A nanobody against an archaeal MoaD family protein

The starting design is a nanobody that sits against the strands and loops of an archaeal MoaD family protein, using all three CDRs and part of its framework. All structures and outcomes here come from computation, with no assay behind them.

Target sequence: MTSIVFRTFGNISAITKQNQMSMEFEGCTAEDFLNKLIEEFGEDMKKILFPGGSLSDLIFILINGRNIEGLEGLETKIKDGDTVSVLPMTAGG

Starting nanobody: DVQLQESGGGLVQAGGSLRLSCAASGSISDDAAFGWWRQAPGKEREFVARILLTGRTVLADSVKGRFTISIDSAENTLALQMNRLKPEDTAVYYCFAAQEGLYWGQGTQVTVSS

Co-folded model of the target and the binder:
């Protein structure tokens, strides 16, 4: 179990109904965390994250402020106490 | 804080070209992601293009083959080359950046006449 702080934005916050929450998940990668989000929040979350079966290019994932695009992508390791932010590219700020 | 300023919009006839620029200033992260959205009158904003940190570009299907996105790292500017413009491309074009938060410019008007 990996324990993190999940920060939400835009339409993801509309699904979670919170801007920030503590979460635990099995595994250690960004992909494992996203699978947990789908498990917890269902199809609406899946459609935002994986609209074509792969991670949407309109979703930015930051681990302690670092964009996984500059790390190992979905294989990027997450540690206990990390802050994970999921930012959808939606209209409005 | 990040400030984004678009330029290069204007009126152009169908089939023409425009090049938009977006100057970014302020506290810009090395991990910031940049792109373009647009909003036509009476419609919601729609995605146009972005460039990933890997250098890969993503374009909306409606603009593939016509638009090209690039970054000039020396000038800290994002560019959108728009070729073979159609009246349907008429919109306010917004530059965006994503880091801790989402940042938008004020927009630049592109009008394509038939």
């Amino acid at each position: 179990m990996t324990s993190i702080v999940f920060r939400t934005f835009g339409n993801i916050s509309a699904i979670t109904k919170q801007n920030q929450m503590s979460m635990e998940f099995e595994g250690c990668t960004a992909e494992d965390f996203l699978n947990k989000l789908i498990e917890e929040f269902g199809e609406d979350m899946k459609k935002i994250l994986f609209p074509g079966g792969s991670l949407s290019d309109l979703i930015f994932i930051l681990i302690n402020g670092r964009n996984i695009e500059g790390l190992e992508g979905l294989e990027t390791k997450i540690k206990d106490g990390d802050t994970v932010s999921v930012l959808p590219m939606t209209a409005g700020g | 804080d990040v400030q984004l300023q678009e330029s290069g919009g204007g009126l152009v006839q169908a089939g023409g070209s425009l090049r938009l620029s977006c100057a970014a200033s302020g506290s810009i992260s090395d991990d910031a992601a940049f792109g373009w959205w647009r909003q036509a009158p009476g419609k919601e904003r729609e995605f146009v293009a972005r460039i990933l940190l890997t250098g890969r570009t993503v374009l909306a299907d409606s603009v593939k083959g016509r638009f090209t996105i690039s970054i000039d790292s020396a000038e800290n500017t994002l560019a959108l080359q728009m070729n073979r413009l159609k009246p349907e491309d008429t919109a306010v074009y917004y530059c965006f950046a994503a880091q801790e938060g989402l940042y938008w410019g004020q927009g630049t008007q592109v009008t394509v006449s038939s």

Numbering is sequential along each chain and follows no antibody scheme. The binder's A33, R50, F96 and A98 surround target F60, while its framework covers target L58 and M89 to A91. Salt bridges join binder D31, R50, R56 and E100 to target R66, E69, D57 and R7, respectively. Each mutant is made from and compared with the best design so far, called the reference.

E100D shortens a CDR3 glutamate that pairs with target R7 and rests on L62. The swap is predicted to be neutral and is not kept. The aspartate only grazes target F9, L62 and L87, which suggests that the lost salt bridge contributes little.

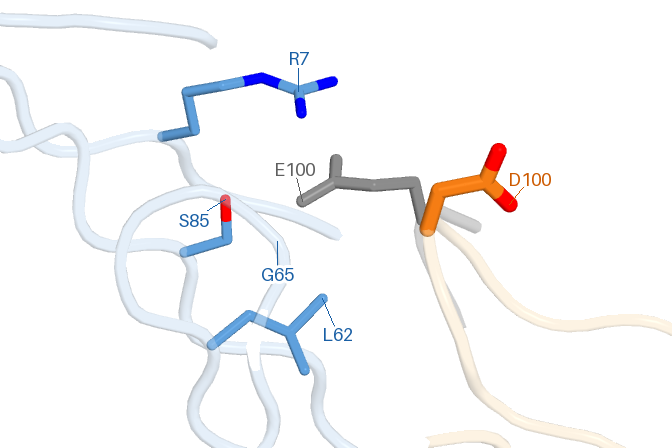
E100D, with the old side chain in gray, the new one in orange and target R7, L62, G65 and S85 in blue. Dashes in these pictures mark polar contacts in a single prediction; some don't hold up in repeat predictions, and the text doesn't count them.

D31Y, R50V and L53K come together. Besides their salt bridges, D31 hydrogen-bonds to target N67 and R50 to the backbone of target D57; L53 lies against target N67, E69 and G70. The modelled interaction gets weaker. No reliable pose emerges, so the loss of both charge pairs is only a plausible cause.

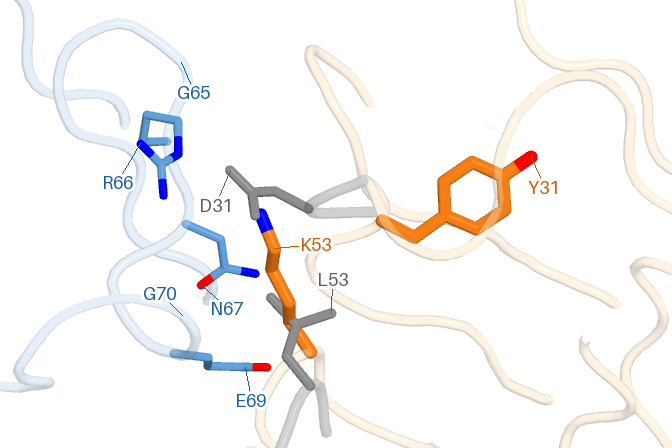
D31Y and L53K, overlaid on the earlier pose, near target R66, N67, E69 and G70.

D31G strips away the CDR1 side chain that engages target R66 and N67. The calculation disfavors it. Glycine merely brushes that loop, and binder L53 loses its hold on target N67 and E69. Lost polar bonds and a more flexible backbone may both contribute.

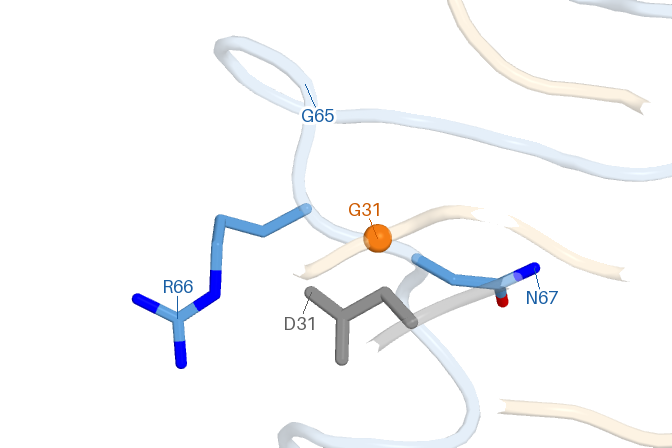
D31G beside target G65, R66 and N67.

L52I and E100W change a CDR2 leucine that touches target E69 and the glutamate paired with target R7. The modelled interface deteriorates. The complex cannot be placed with confidence, and neither swap can be singled out.

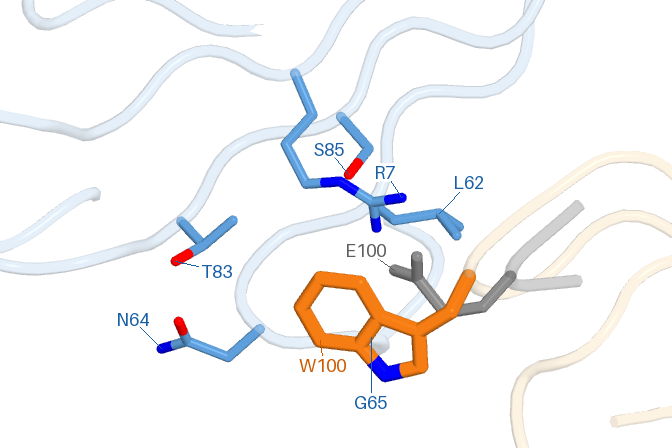
E100W among target R7, L62, N64, G65, T83 and S85.

V58N puts an amide in place of a CDR2 valine resting on target D57. The modelled interaction gets much weaker, and the pose becomes uncertain. Asparagine is more polar and less suited to a strand, so it may disturb local packing.

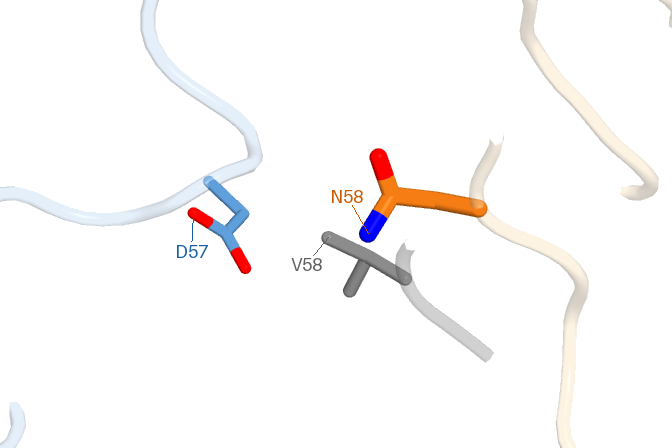
V58N next to target D57.

L52I alone moves the branch point of the side chain against target E69. The modelled interface improves, and this mutant becomes the reference. Isoleucine keeps that contact and also reaches target F60, probably improving nonpolar packing around the ring. Binder L53 lets go of target N67 and E69, while binder A98, L102 and W104 pick up target M89, F9 and G92, respectively.

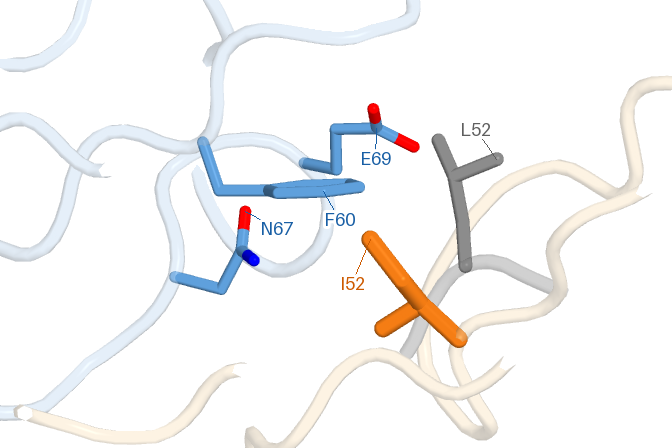
L52I with target F60, N67 and E69, the old binder overlaid on the new pose.

A98T enlarges a CDR3 alanine that lies against target F60 and M89. It is predicted to be strongly deleterious. Threonine retains F60 but loses M89, and the bridge from binder R56 to target D57 breaks. There seems to be little room for a branched, polar side chain.

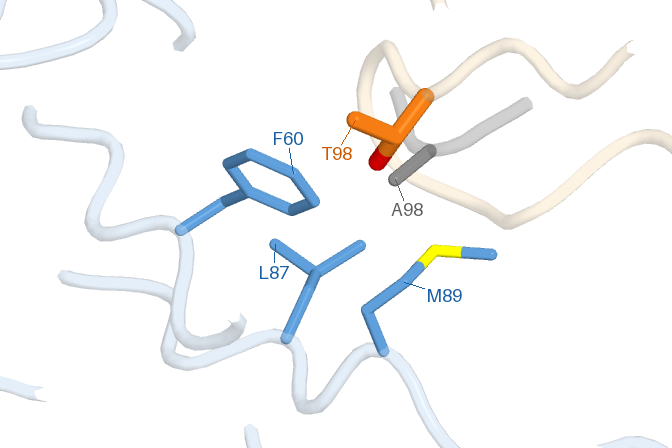
A98T with target F60, L87 and M89.

A33P and F34L alter neighbors in CDR1, where the alanine touches target F60 and the phenylalanine has no lasting target contact. The pair is heavily disfavored by the calculation. Proline still meets F60, but binder A98 and L102 lose target M89 and F9, hinting at a shift passed on to CDR3.

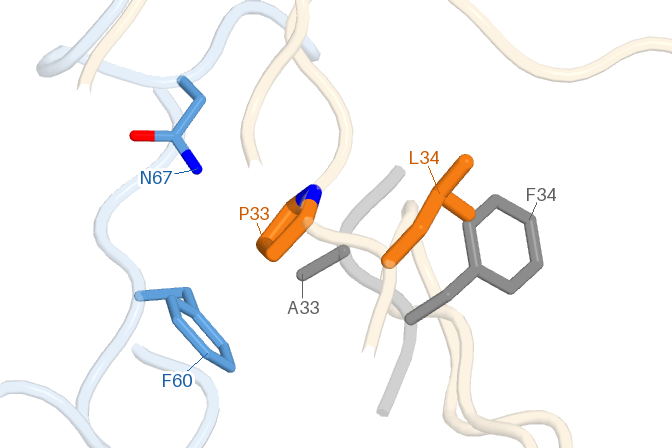
A33P and F34L near target F60 and N67.

A33P by itself replaces the alanine on target F60 and leaves binder F34 in place. The modelled interface deteriorates sharply. Proline touches target F60 and N67, but binder I52 leaves F60, W37 leaves target T90, and D31 loses its hydrogen bond to the N67 backbone. In this background, the rigid ring appears to displace its neighbors.

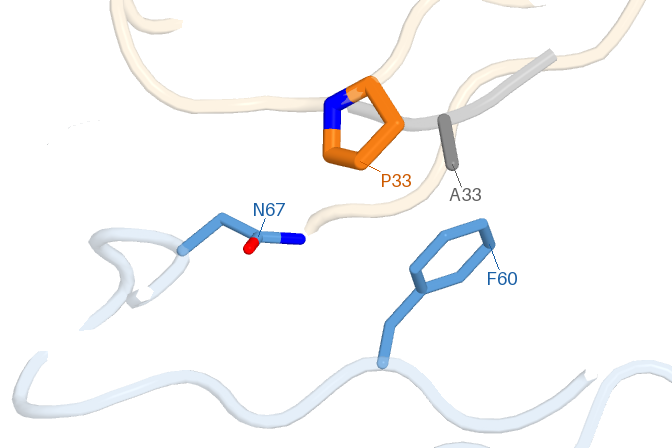
A33P beside target F60 and N67.

The next mutant combines T57A, F96Q and E100W. Binder T57 has no regular partner, F96 rests on target M89, and E100 engages target R7, L62 and S85. The modelled interaction gets stronger, and all three swaps are carried forward. Q96 keeps M89 and hydrogen-bonds to the backbone of target T90, W100 spreads over target R7, F9 and L87, and A57 stays out of contact. These gains presumably outweigh binder D31 loosening from target R66 and N67, although no single swap can take the credit.

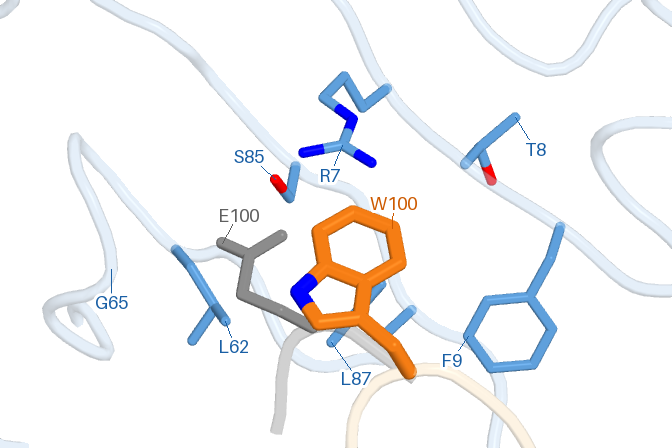
E100W with target R7, F9, L62, S85 and L87.

G35Y, I52T and R56N replace a glycine that skims target M89, the isoleucine on target F60 and E69, and an arginine now paired with E69. The calculation strongly disfavors the combination and finds no dependable pose. Crowding by tyrosine, poorer nonpolar packing and the lost charge are all possible causes.

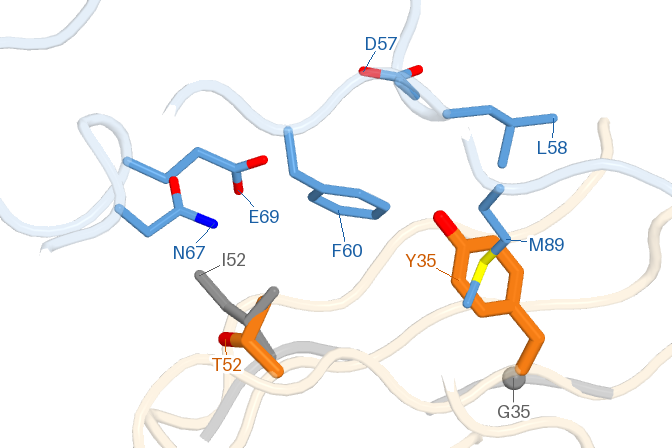
I52T and G35Y, overlaid on the earlier pose, near target L58, F60, E69 and M89.

L102S puts a small polar residue in place of the CDR3 leucine that now lies on target T90. The modelled interaction gets weaker. Serine finds no lasting partner, and binder W37 slips off target L58, suggesting that the leucine helps seat this face.

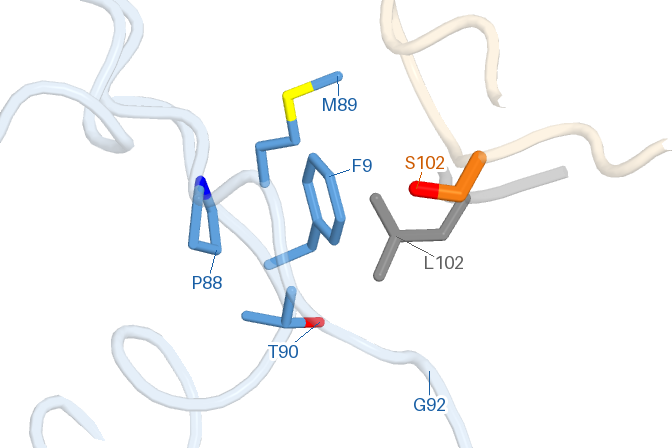
L102S with target F9, P88, M89, T90 and G92.

L102G removes the same side chain from target T90 altogether. This too is predicted to be deleterious. Glycine makes no stable contact, and binder W100 loses target R7. Taken with serine, it points to a need for nonpolar bulk here.

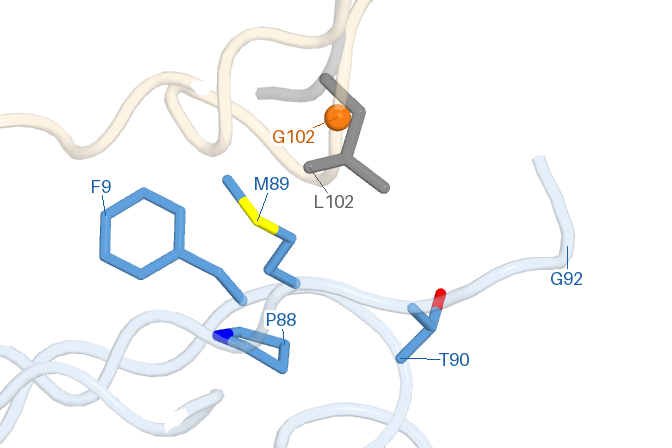
L102G with target F9, P88, M89, T90 and G92.

R56P and W100E exchange the arginine paired with target E69 and the tryptophan covering target R7, F9 and L87. The modelled interface deteriorates. Glutamate restores the R7 salt bridge and touches F9, while proline hardly reaches E69. The regained charge pair apparently cannot offset the lost contacts or the constraint proline puts on CDR2.

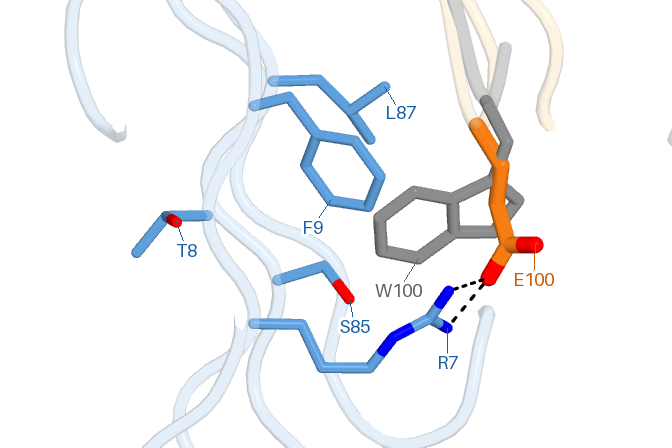
W100E among target R7, T8, F9, S85 and L87.

I52L, G101E and L102M alter the isoleucine on target F60 and E69, a glycine grazing target F9, and the leucine on target T90. The modelled interaction gets far weaker. Leucine keeps only E69, glutamate finds no partner, and methionine moves to target M89. Reduced cover of target F60, L58 and F9 is a likely cause, even though binder D31 recovers its polar contacts.

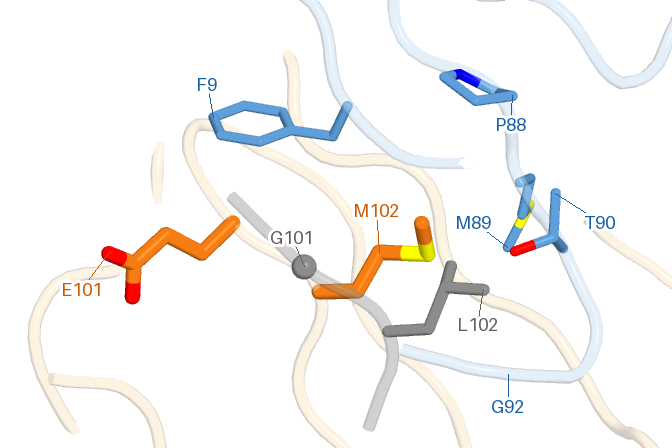
L102M and G101E near target F9, M89 and T90.

R50A and L102R replace an arginine that touches target D57, F60, E69 and M89, and the leucine on target T90. The pair is predicted to be highly deleterious, with no trustworthy pose. Either the loss of the arginine's network or a charge at a nonpolar site could account for this.

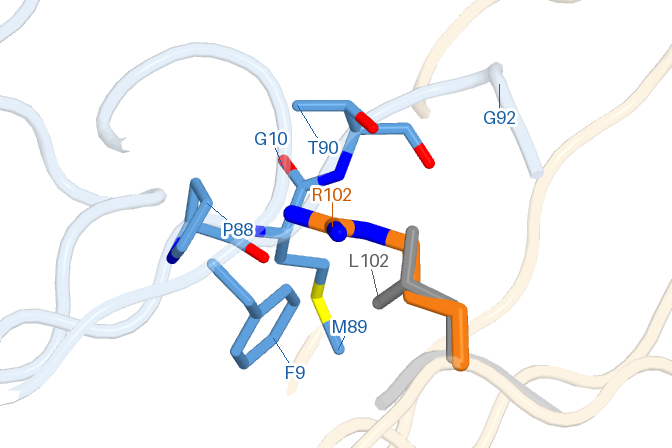
L102R, overlaid on the earlier pose, near target F9, M89, T90 and G92.

A33P and F34L return, now on the reference carrying A57, Q96 and W100. Here the alanine rests on target F60 and the phenylalanine just reaches target M89. The pair is favored by the calculation and is kept. Proline lies against both F60 and M89, L34 remains marginal, and binder D31 regains its packing and lost hydrogen bond at target N67, although A98 and W100 give up target M89 and F9. Replacing the bulky binder F96 may have made room for proline, but no mutant isolates that link.

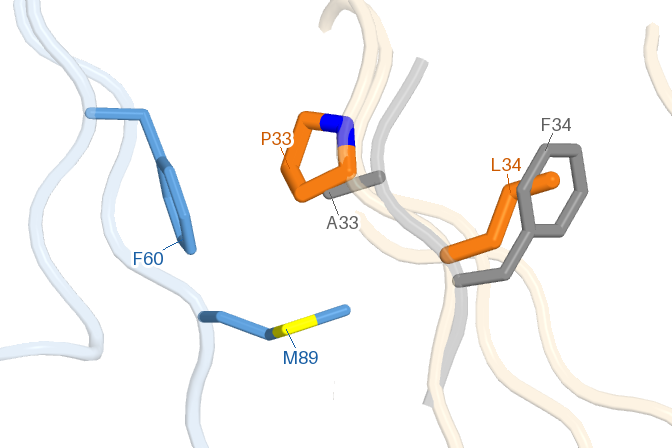
A33P and F34L beside target F60 and M89.

W100T shrinks the tryptophan now lying across target R7, S85 and L87. The modelled interaction is essentially unchanged, and the reference keeps tryptophan. Threonine takes over target F9 from binder L102, while binder P33 reaches target L87 and D31 pairs with target R66 again. These adjustments may make up for the lost ring.

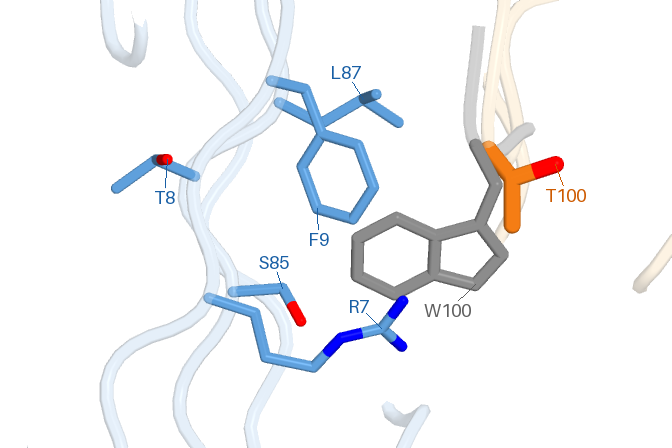
W100T among target R7, T8, F9, S85 and L87.

The best design overall carries A33P, F34L, L52I, T57A, F96Q and E100W. Its modelled interaction is far stronger than that of the start, and its interface is predicted with confidence.

Final nanobody: DVQLQESGGGLVQAGGSLRLSCAASGSISDDAPLGWWRQAPGKEREFVARIILTGRAVLADSVKGRFTISIDSAENTLALQMNRLKPEDTAVYYCQAAQWGLYWGQGTQVTVSS

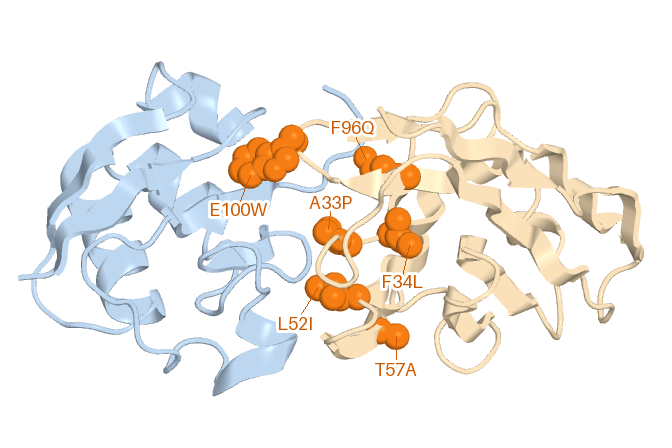
The whole final complex, with the target in pale blue, the binder in pale orange and side chains that differ from the start as orange spheres.

The predictions favor a binder that fits closely around target F60 and M89 and backs that fit with polar bonds. Isoleucine at binder position 52 is the one gain shown by a single swap. Nearby, the favored binder has a small A98, a nonpolar V58, an aspartate at 31 for target N67, and R50, whose long side chain both covers F60 and pairs with target E69. Binder W37, F47, L102 and W104 supply nonpolar bulk against target L58 and the C-terminal tail, while Q96 offers an amide to the tail's backbone.

Binder position 100 seems permissive, needing neither a salt bridge nor a large ring. Proline at 33 depends on its setting, and is favored only alongside L34, A57, Q96 and W100. The calculations argue against glycine at 31, asparagine at 58, threonine at 98 and small residues at 102, and they disfavor every combination tried that removes R50 or R56.